Side chains at the interface of a minibinder and a peptidase C-terminal domain

The surface covered by the binder was made mostly of loops, rich in aspartate, with a few hydrophobic side chains among the charges. It belonged to the target, a peptidase C-terminal archaeal/bacterial domain-containing protein from Sandaracinus amylolyticus.

Target sequence: MMKIRSVVMALGCVGLAACSGGSDSASAAVTLSGPGFAATTLRGTAGGPQAGSALGGDCIGQFPTSAQHTVTVGAAIPMLRVLVNGGPEADTTLAVRRPDGTVVCNDDSGDPGNSLNPIVEIANAAPGQYQVYVGGYSTGDTWASYTLGFSEQAGQYPSQVVAAP

The starting design, an 85-residue helical minibinder: QRHYSAEEKLSMIKVIKRFPQLAEKKEKEGLSEEELEKLVEELMEKYGVSKENIEVIREILEYLEGMSFEERIEEPHRIARAIAQ

Nothing here was measured, and all structures and outcomes were computational predictions. The binder's first helix lay against target Ile60, Asp107 and Asp108, its second reached target Asp58, and its fourth ran past target Leu116 and Tyr137. Each mutant was made from the running best, initially the starting design, and compared with it.

Mutant 1. L10S+P76T gave a large predicted gain and became the running best. Binder Leu10 had rested against target Asp108 and Ser109, whereas serine hydrogen-bonded to Asp108. Binder Thr76 lay against target Tyr137, as proline had. Binder Lys17 traded its salt bridge to target Asp108 for closer contact with Asp107. Removing a greasy side chain from beside a carboxylate may have helped, but neither replacement was tested alone.

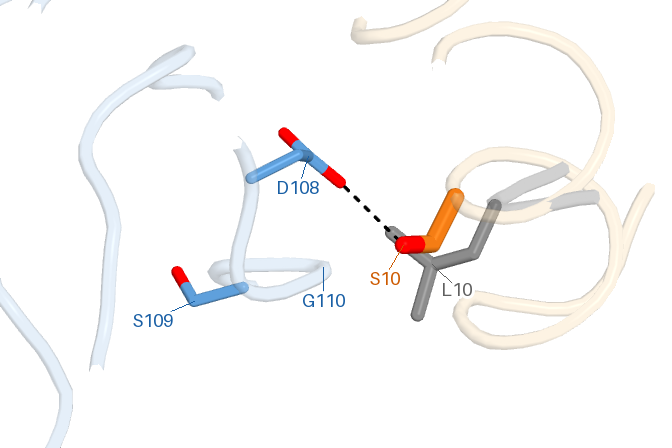
L10S beside target Asp108, Ser109 and Gly110, with the old side chain gray, the new one orange and target residues blue. Here and below, any dashes link polar atoms that lie close in one sampled model; the text counts only contacts that most of the models share.

Mutant 2. K17F+Y47E was predicted to be very harmful and was dropped. Binder Lys17 had formed salt bridges with target Asp91 and Asp107 while lying against Ile60 and Tyr137, and binder Tyr47 had hydrogen-bonded to target Asp58. The mutant could not be placed reliably on the target. Losing a positive charge and adding a negative one were both plausible liabilities on this acidic surface.

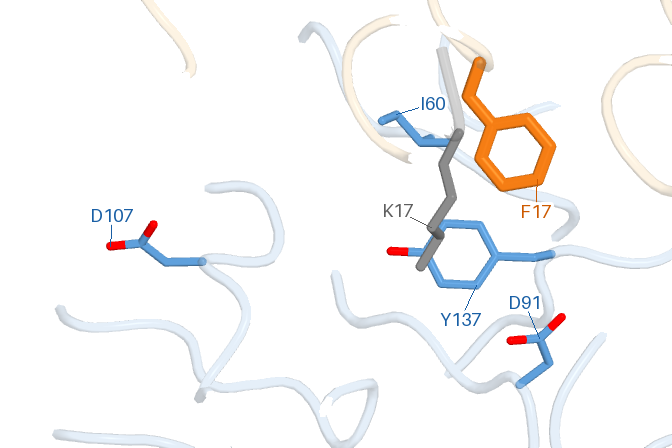
K17F with target Ile60, Asp91, Asp107 and Tyr137.

Mutant 3. A84L+Q85V was predicted to be neutral and was not kept. Binder Ala84 had only grazed target Asn114 and Leu116, while leucine settled against both and against Ser115. At binder position 85, valine lost glutamine's faint contact with Asn114. More contact at the end of the helix brought no net benefit in this pair.

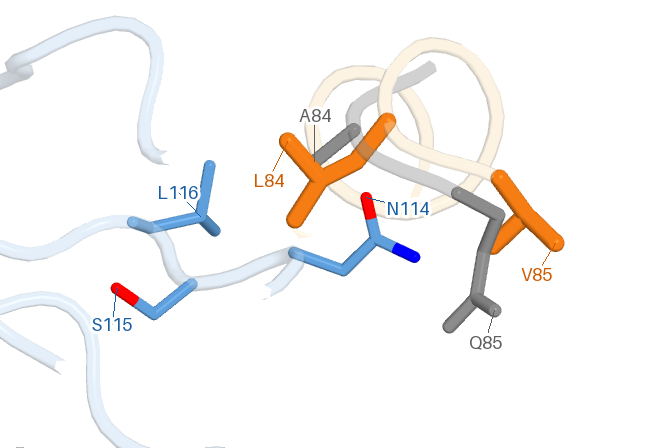
A84L+Q85V near target Asn114, Ser115 and Leu116.

Mutant 4. With K17A, predicted affinity was far lower, and the running best stood. Alanine could neither pair with target Asp91 and Asp107 nor reach across Ile60 and Tyr137, and no dependable binding pose emerged. This single replacement marked binder Lys17 as a likely anchor.

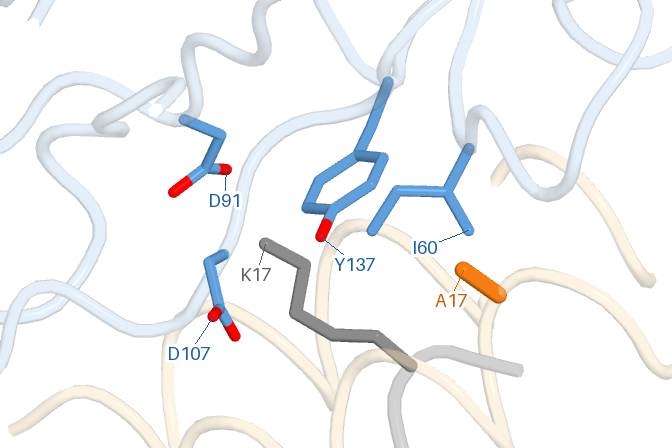
K17A with target Ile60, Asp91, Asp107 and Tyr137.

Mutant 5. K17A+K46E was far inferior by the score and was discarded. Binder Lys46 had formed a salt bridge with target Asp58, which glutamate would be expected to repel. The binder's position was again uncertain, but K17A alone had done as much, so the cost of K46E remained unknown.

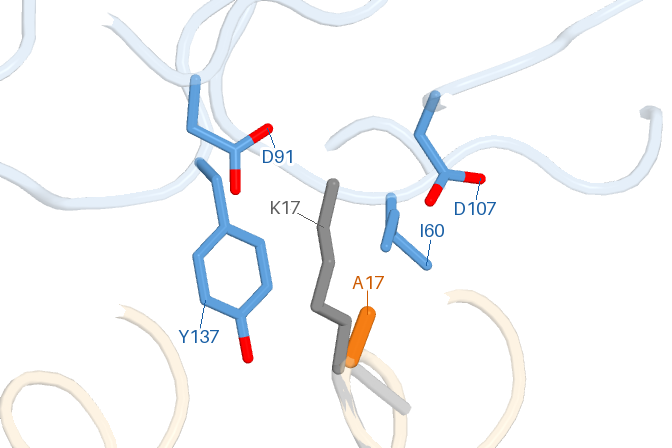
K17A, overlaid on the earlier design's pose, with target Ile60, Asp91, Asp107 and Tyr137.

Mutant 6. S10Q was predicted to be harmless but no improvement, so serine stayed. Glutamine gave up the hydrogen bond from binder Ser10 to target Asp108 and leaned on target Gly110 instead. That bond was apparently dispensable.

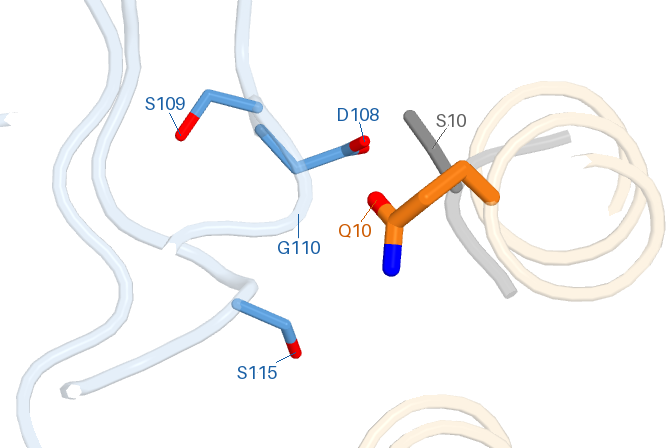
S10Q among target Asp108, Ser109, Gly110 and Ser115.

Mutant 7. K14P+R18A brought a large predicted loss and was set aside. Binder Lys14 had hydrogen-bonded to target Asn106, and binder Arg18 had bridged target Asp58 and Asp107 while covering Ile60. The mutant had no well-defined position on the target. Both positive charges were gone, and proline may also have distorted the first helix.

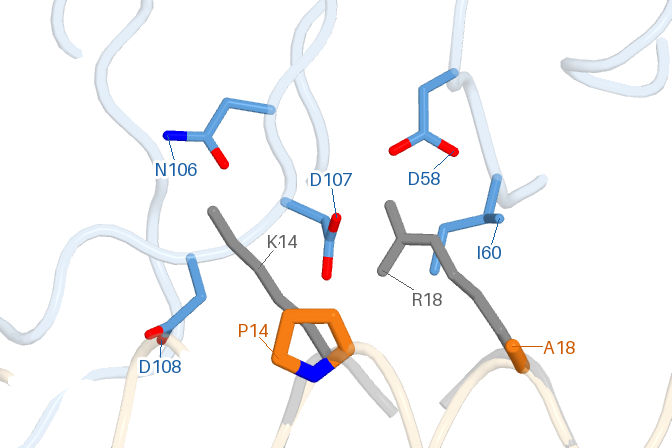
K14P+R18A, overlaid on the earlier design's pose, with target Asp58, Ile60, Asn106, Asp107 and Asp108.

Mutant 8. S10G+H77S was predicted to be beneficial and became the running best. Binder Gly10 kept only a trace of contact with target Asp108. Binder His77 had hydrogen-bonded to the backbone of target Glu89 and pressed on Asp91, whereas serine sat against Tyr137. Binder Thr76 now hydrogen-bonded to that tyrosine, and binder Ile13 met target Leu116. Smaller side chains may have let the helices seat better, though the credit could not be divided between them.

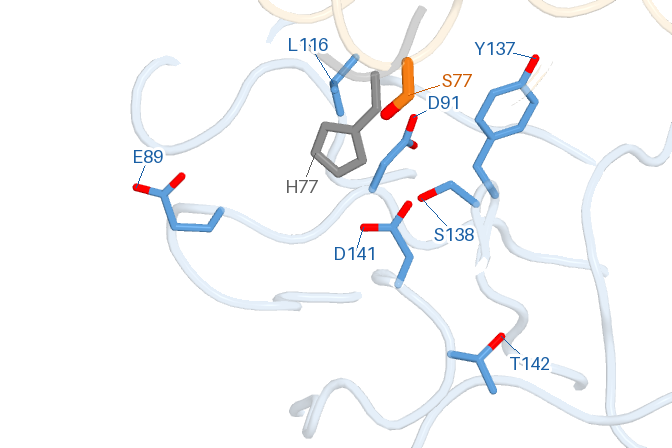
H77S with target Glu89, Asp91, Leu116 and Tyr137.

Mutant 9. K17L+K46A was predicted to be strongly deleterious and was not adopted. Leucine kept hydrocarbon bulk at binder position 17 but had no charge for target Asp91 and Asp107, and alanine could not replace the salt bridge from binder Lys46 to target Asp58. The pose became unreliable, and the loss of Lys17 could have accounted for that by itself.

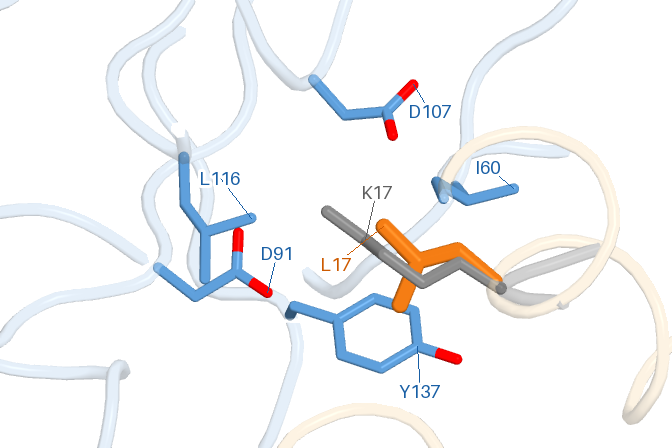
K17L, overlaid on the earlier design's pose, with target Ile60, Asp91, Asp107 and Tyr137.

Mutant 10. K17F alone left predicted affinity far lower, so lysine was retained. An aromatic ring might have suited target Ile60 and Tyr137, but it offered nothing to the neighbouring aspartates, and no convincing complex was obtained. Small, aliphatic and aromatic substitutes had all accompanied large losses, suggesting that binder position 17 needed lysine's charge.

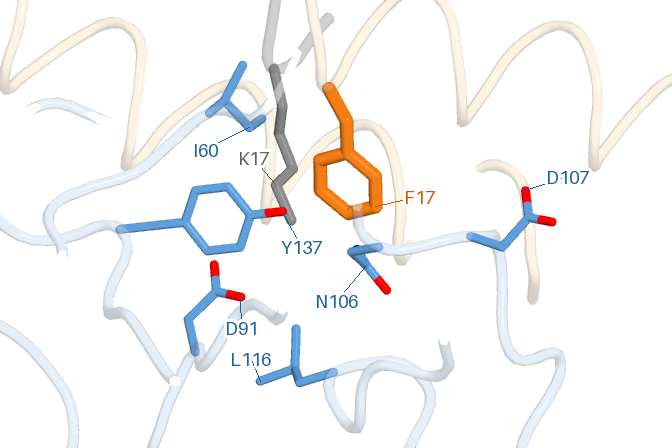
K17F among target Ile60, Asp91, Asp107 and Tyr137.

Mutant 11. Q21L was inferior by the score and was dropped. Binder Gln21 had only brushed target Cys59 and Ile60. Leucine made firmer contact with Ile60, but binder Lys14 lost its hydrogen bond to target Asn106. The added hydrophobic contact may have nudged the helix away from a better polar arrangement.

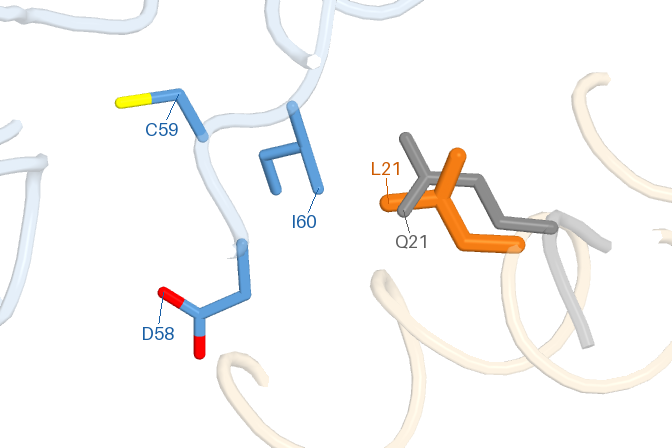
Q21L near target Asp58, Cys59 and Ile60.

Mutant 12. E62K was predicted to be neutral and was not carried forward. Binder position 62, on the third helix, made no lasting contact with the target as either glutamate or lysine. Positive charge away from the interface seemed to offer nothing, even against an acidic partner.

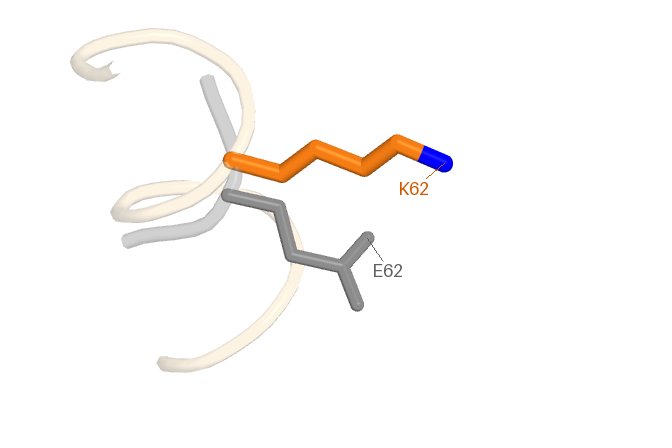
E62K, with no target residue close enough to be drawn.

Mutant 13. I13M+I73Y produced a large predicted loss, leaving the running best unchanged. Binder Ile13 had rested on target Leu116, whereas methionine lay against Asp108. Binder Tyr73 touched target Tyr137 and Ser138, just as isoleucine had. Trading a hydrophobic partner for a carboxylate may have been costly, and so may the ring's bulk, but the contacts did not settle which mattered.

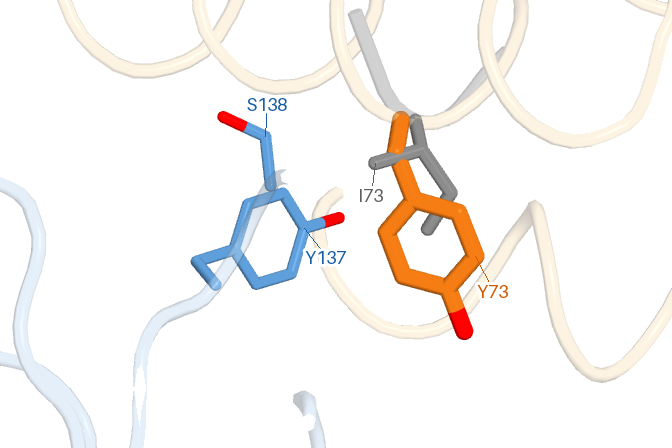
I73Y beside target Tyr137 and Ser138.

Mutant 14. R18P+I73L was predicted to be very harmful and was discarded. Proline at binder position 18 still touched target Ile60 but lost arginine's salt bridges to Asp58 and Asp107. Binder Leu73 kept contact with target Tyr137 but not Ser138. Binder Lys17 also lost its salt bridge to target Asp107, and binder Lys14 its bond to target Asn106, so the disturbance appeared to spread along the first helix.

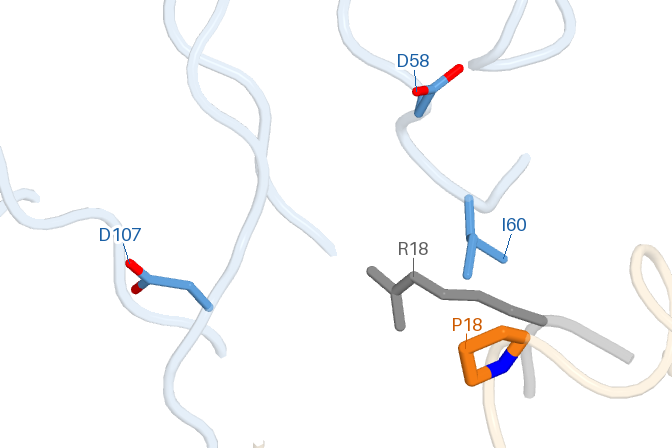
R18P with target Asp58, Ile60 and Asp107.

Mutant 15. R18N was far inferior by the score, and arginine stayed. Short and uncharged, asparagine lost the salt bridges to target Asp58 and Asp107 and scarcely reached Ile60. The hydrogen bonds from binder Lys14 to target Asn106 and from binder Thr76 to target Tyr137 also disappeared. Polarity alone seemed insufficient at position 18, which probably needed both reach and charge.

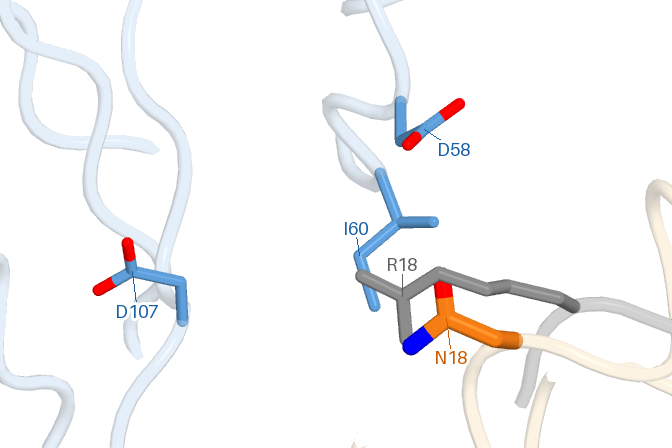
R18N with target Asp58, Ile60 and Asp107.

Mutant 16. With R81H, predicted affinity was higher, and this mutant became the running best. Like binder Arg81, histidine hydrogen-bonded to the backbone of target Glu89 and lay against Leu116, but it gave up the salt bridge to Asp141. Binder Ala84 now rested on target Leu116 as well. A more compact side chain may have allowed a closer fit that outweighed the lost ion pair.

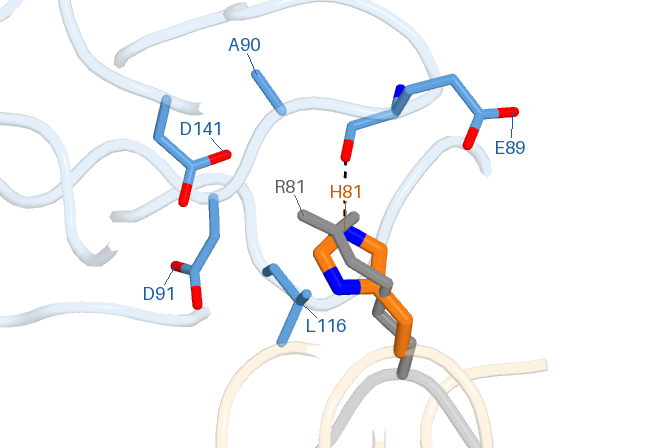
R81H among target Glu89, Ala90, Asp91, Leu116 and Asp141.

Mutant 17. A80Q was predicted to be strongly deleterious and was not kept. Binder Ala80 had sat just within reach of target Leu116, and glutamine made only glancing contact with Asp91, Leu116 and Tyr137. On the binder's first helix, Lys14 lost its links to target Asn106 and Asp108, and Arg18 its salt bridge to target Asp58. The larger side chain may have shifted the whole binder.

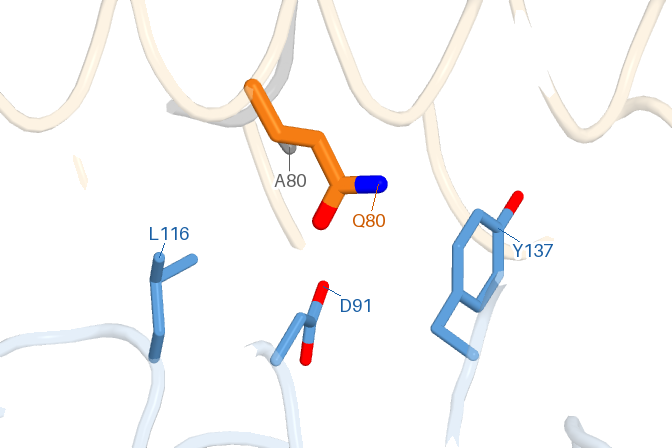
A80Q near target Asp91, Leu116 and Tyr137.

The best design overall was mutant 16, which differed from the start by L10G+P76T+H77S+R81H. Its modelled interface was well defined, and its predicted affinity was far higher than that of the starting design.

Final sequence: QRHYSAEEKGSMIKVIKRFPQLAEKKEKEGLSEEELEKLVEELMEKYGVSKENIEVIREILEYLEGMSFEERIEETSRIAHAIAQ

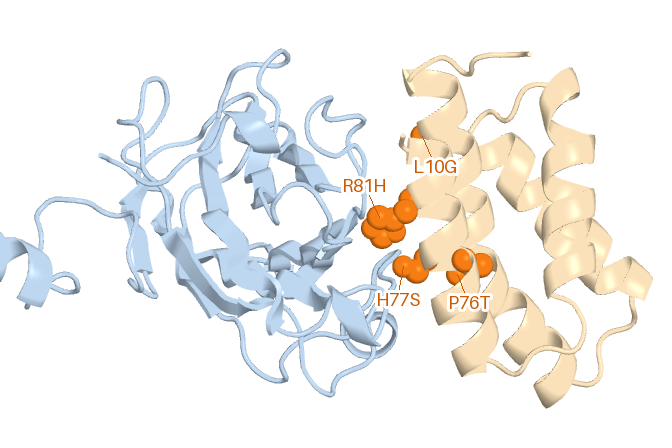
The final complex, with the target pale blue, the binder pale orange and the side chains that differ from the start as orange spheres.

Above all, the predictions favored long, positively charged side chains on the binder's first helix: Lys17 for target Asp91 and Asp107, and Arg18 for target Asp58 and Asp107, both also covering target Ile60. Binder Lys14 engaged target Asn106, Asp107 and Asp108, and binder Lys46 and Tyr47 held target Asp58, although none of these was replaced alone.

Around that charged core, the favored designs had modestly sized side chains. Binder Ile13, His81 and Ala84 met target Leu116, binder Ile73, Thr76 and Ser77 surrounded target Tyr137, and binder positions 10 and 80 held glycine and alanine. The changes to avoid, by these predictions, were uncharged residues at binder positions 17 and 18, leucine at 21 and glutamine at 80. Added contact was of little use when it came at the expense of the polar network on the first helix.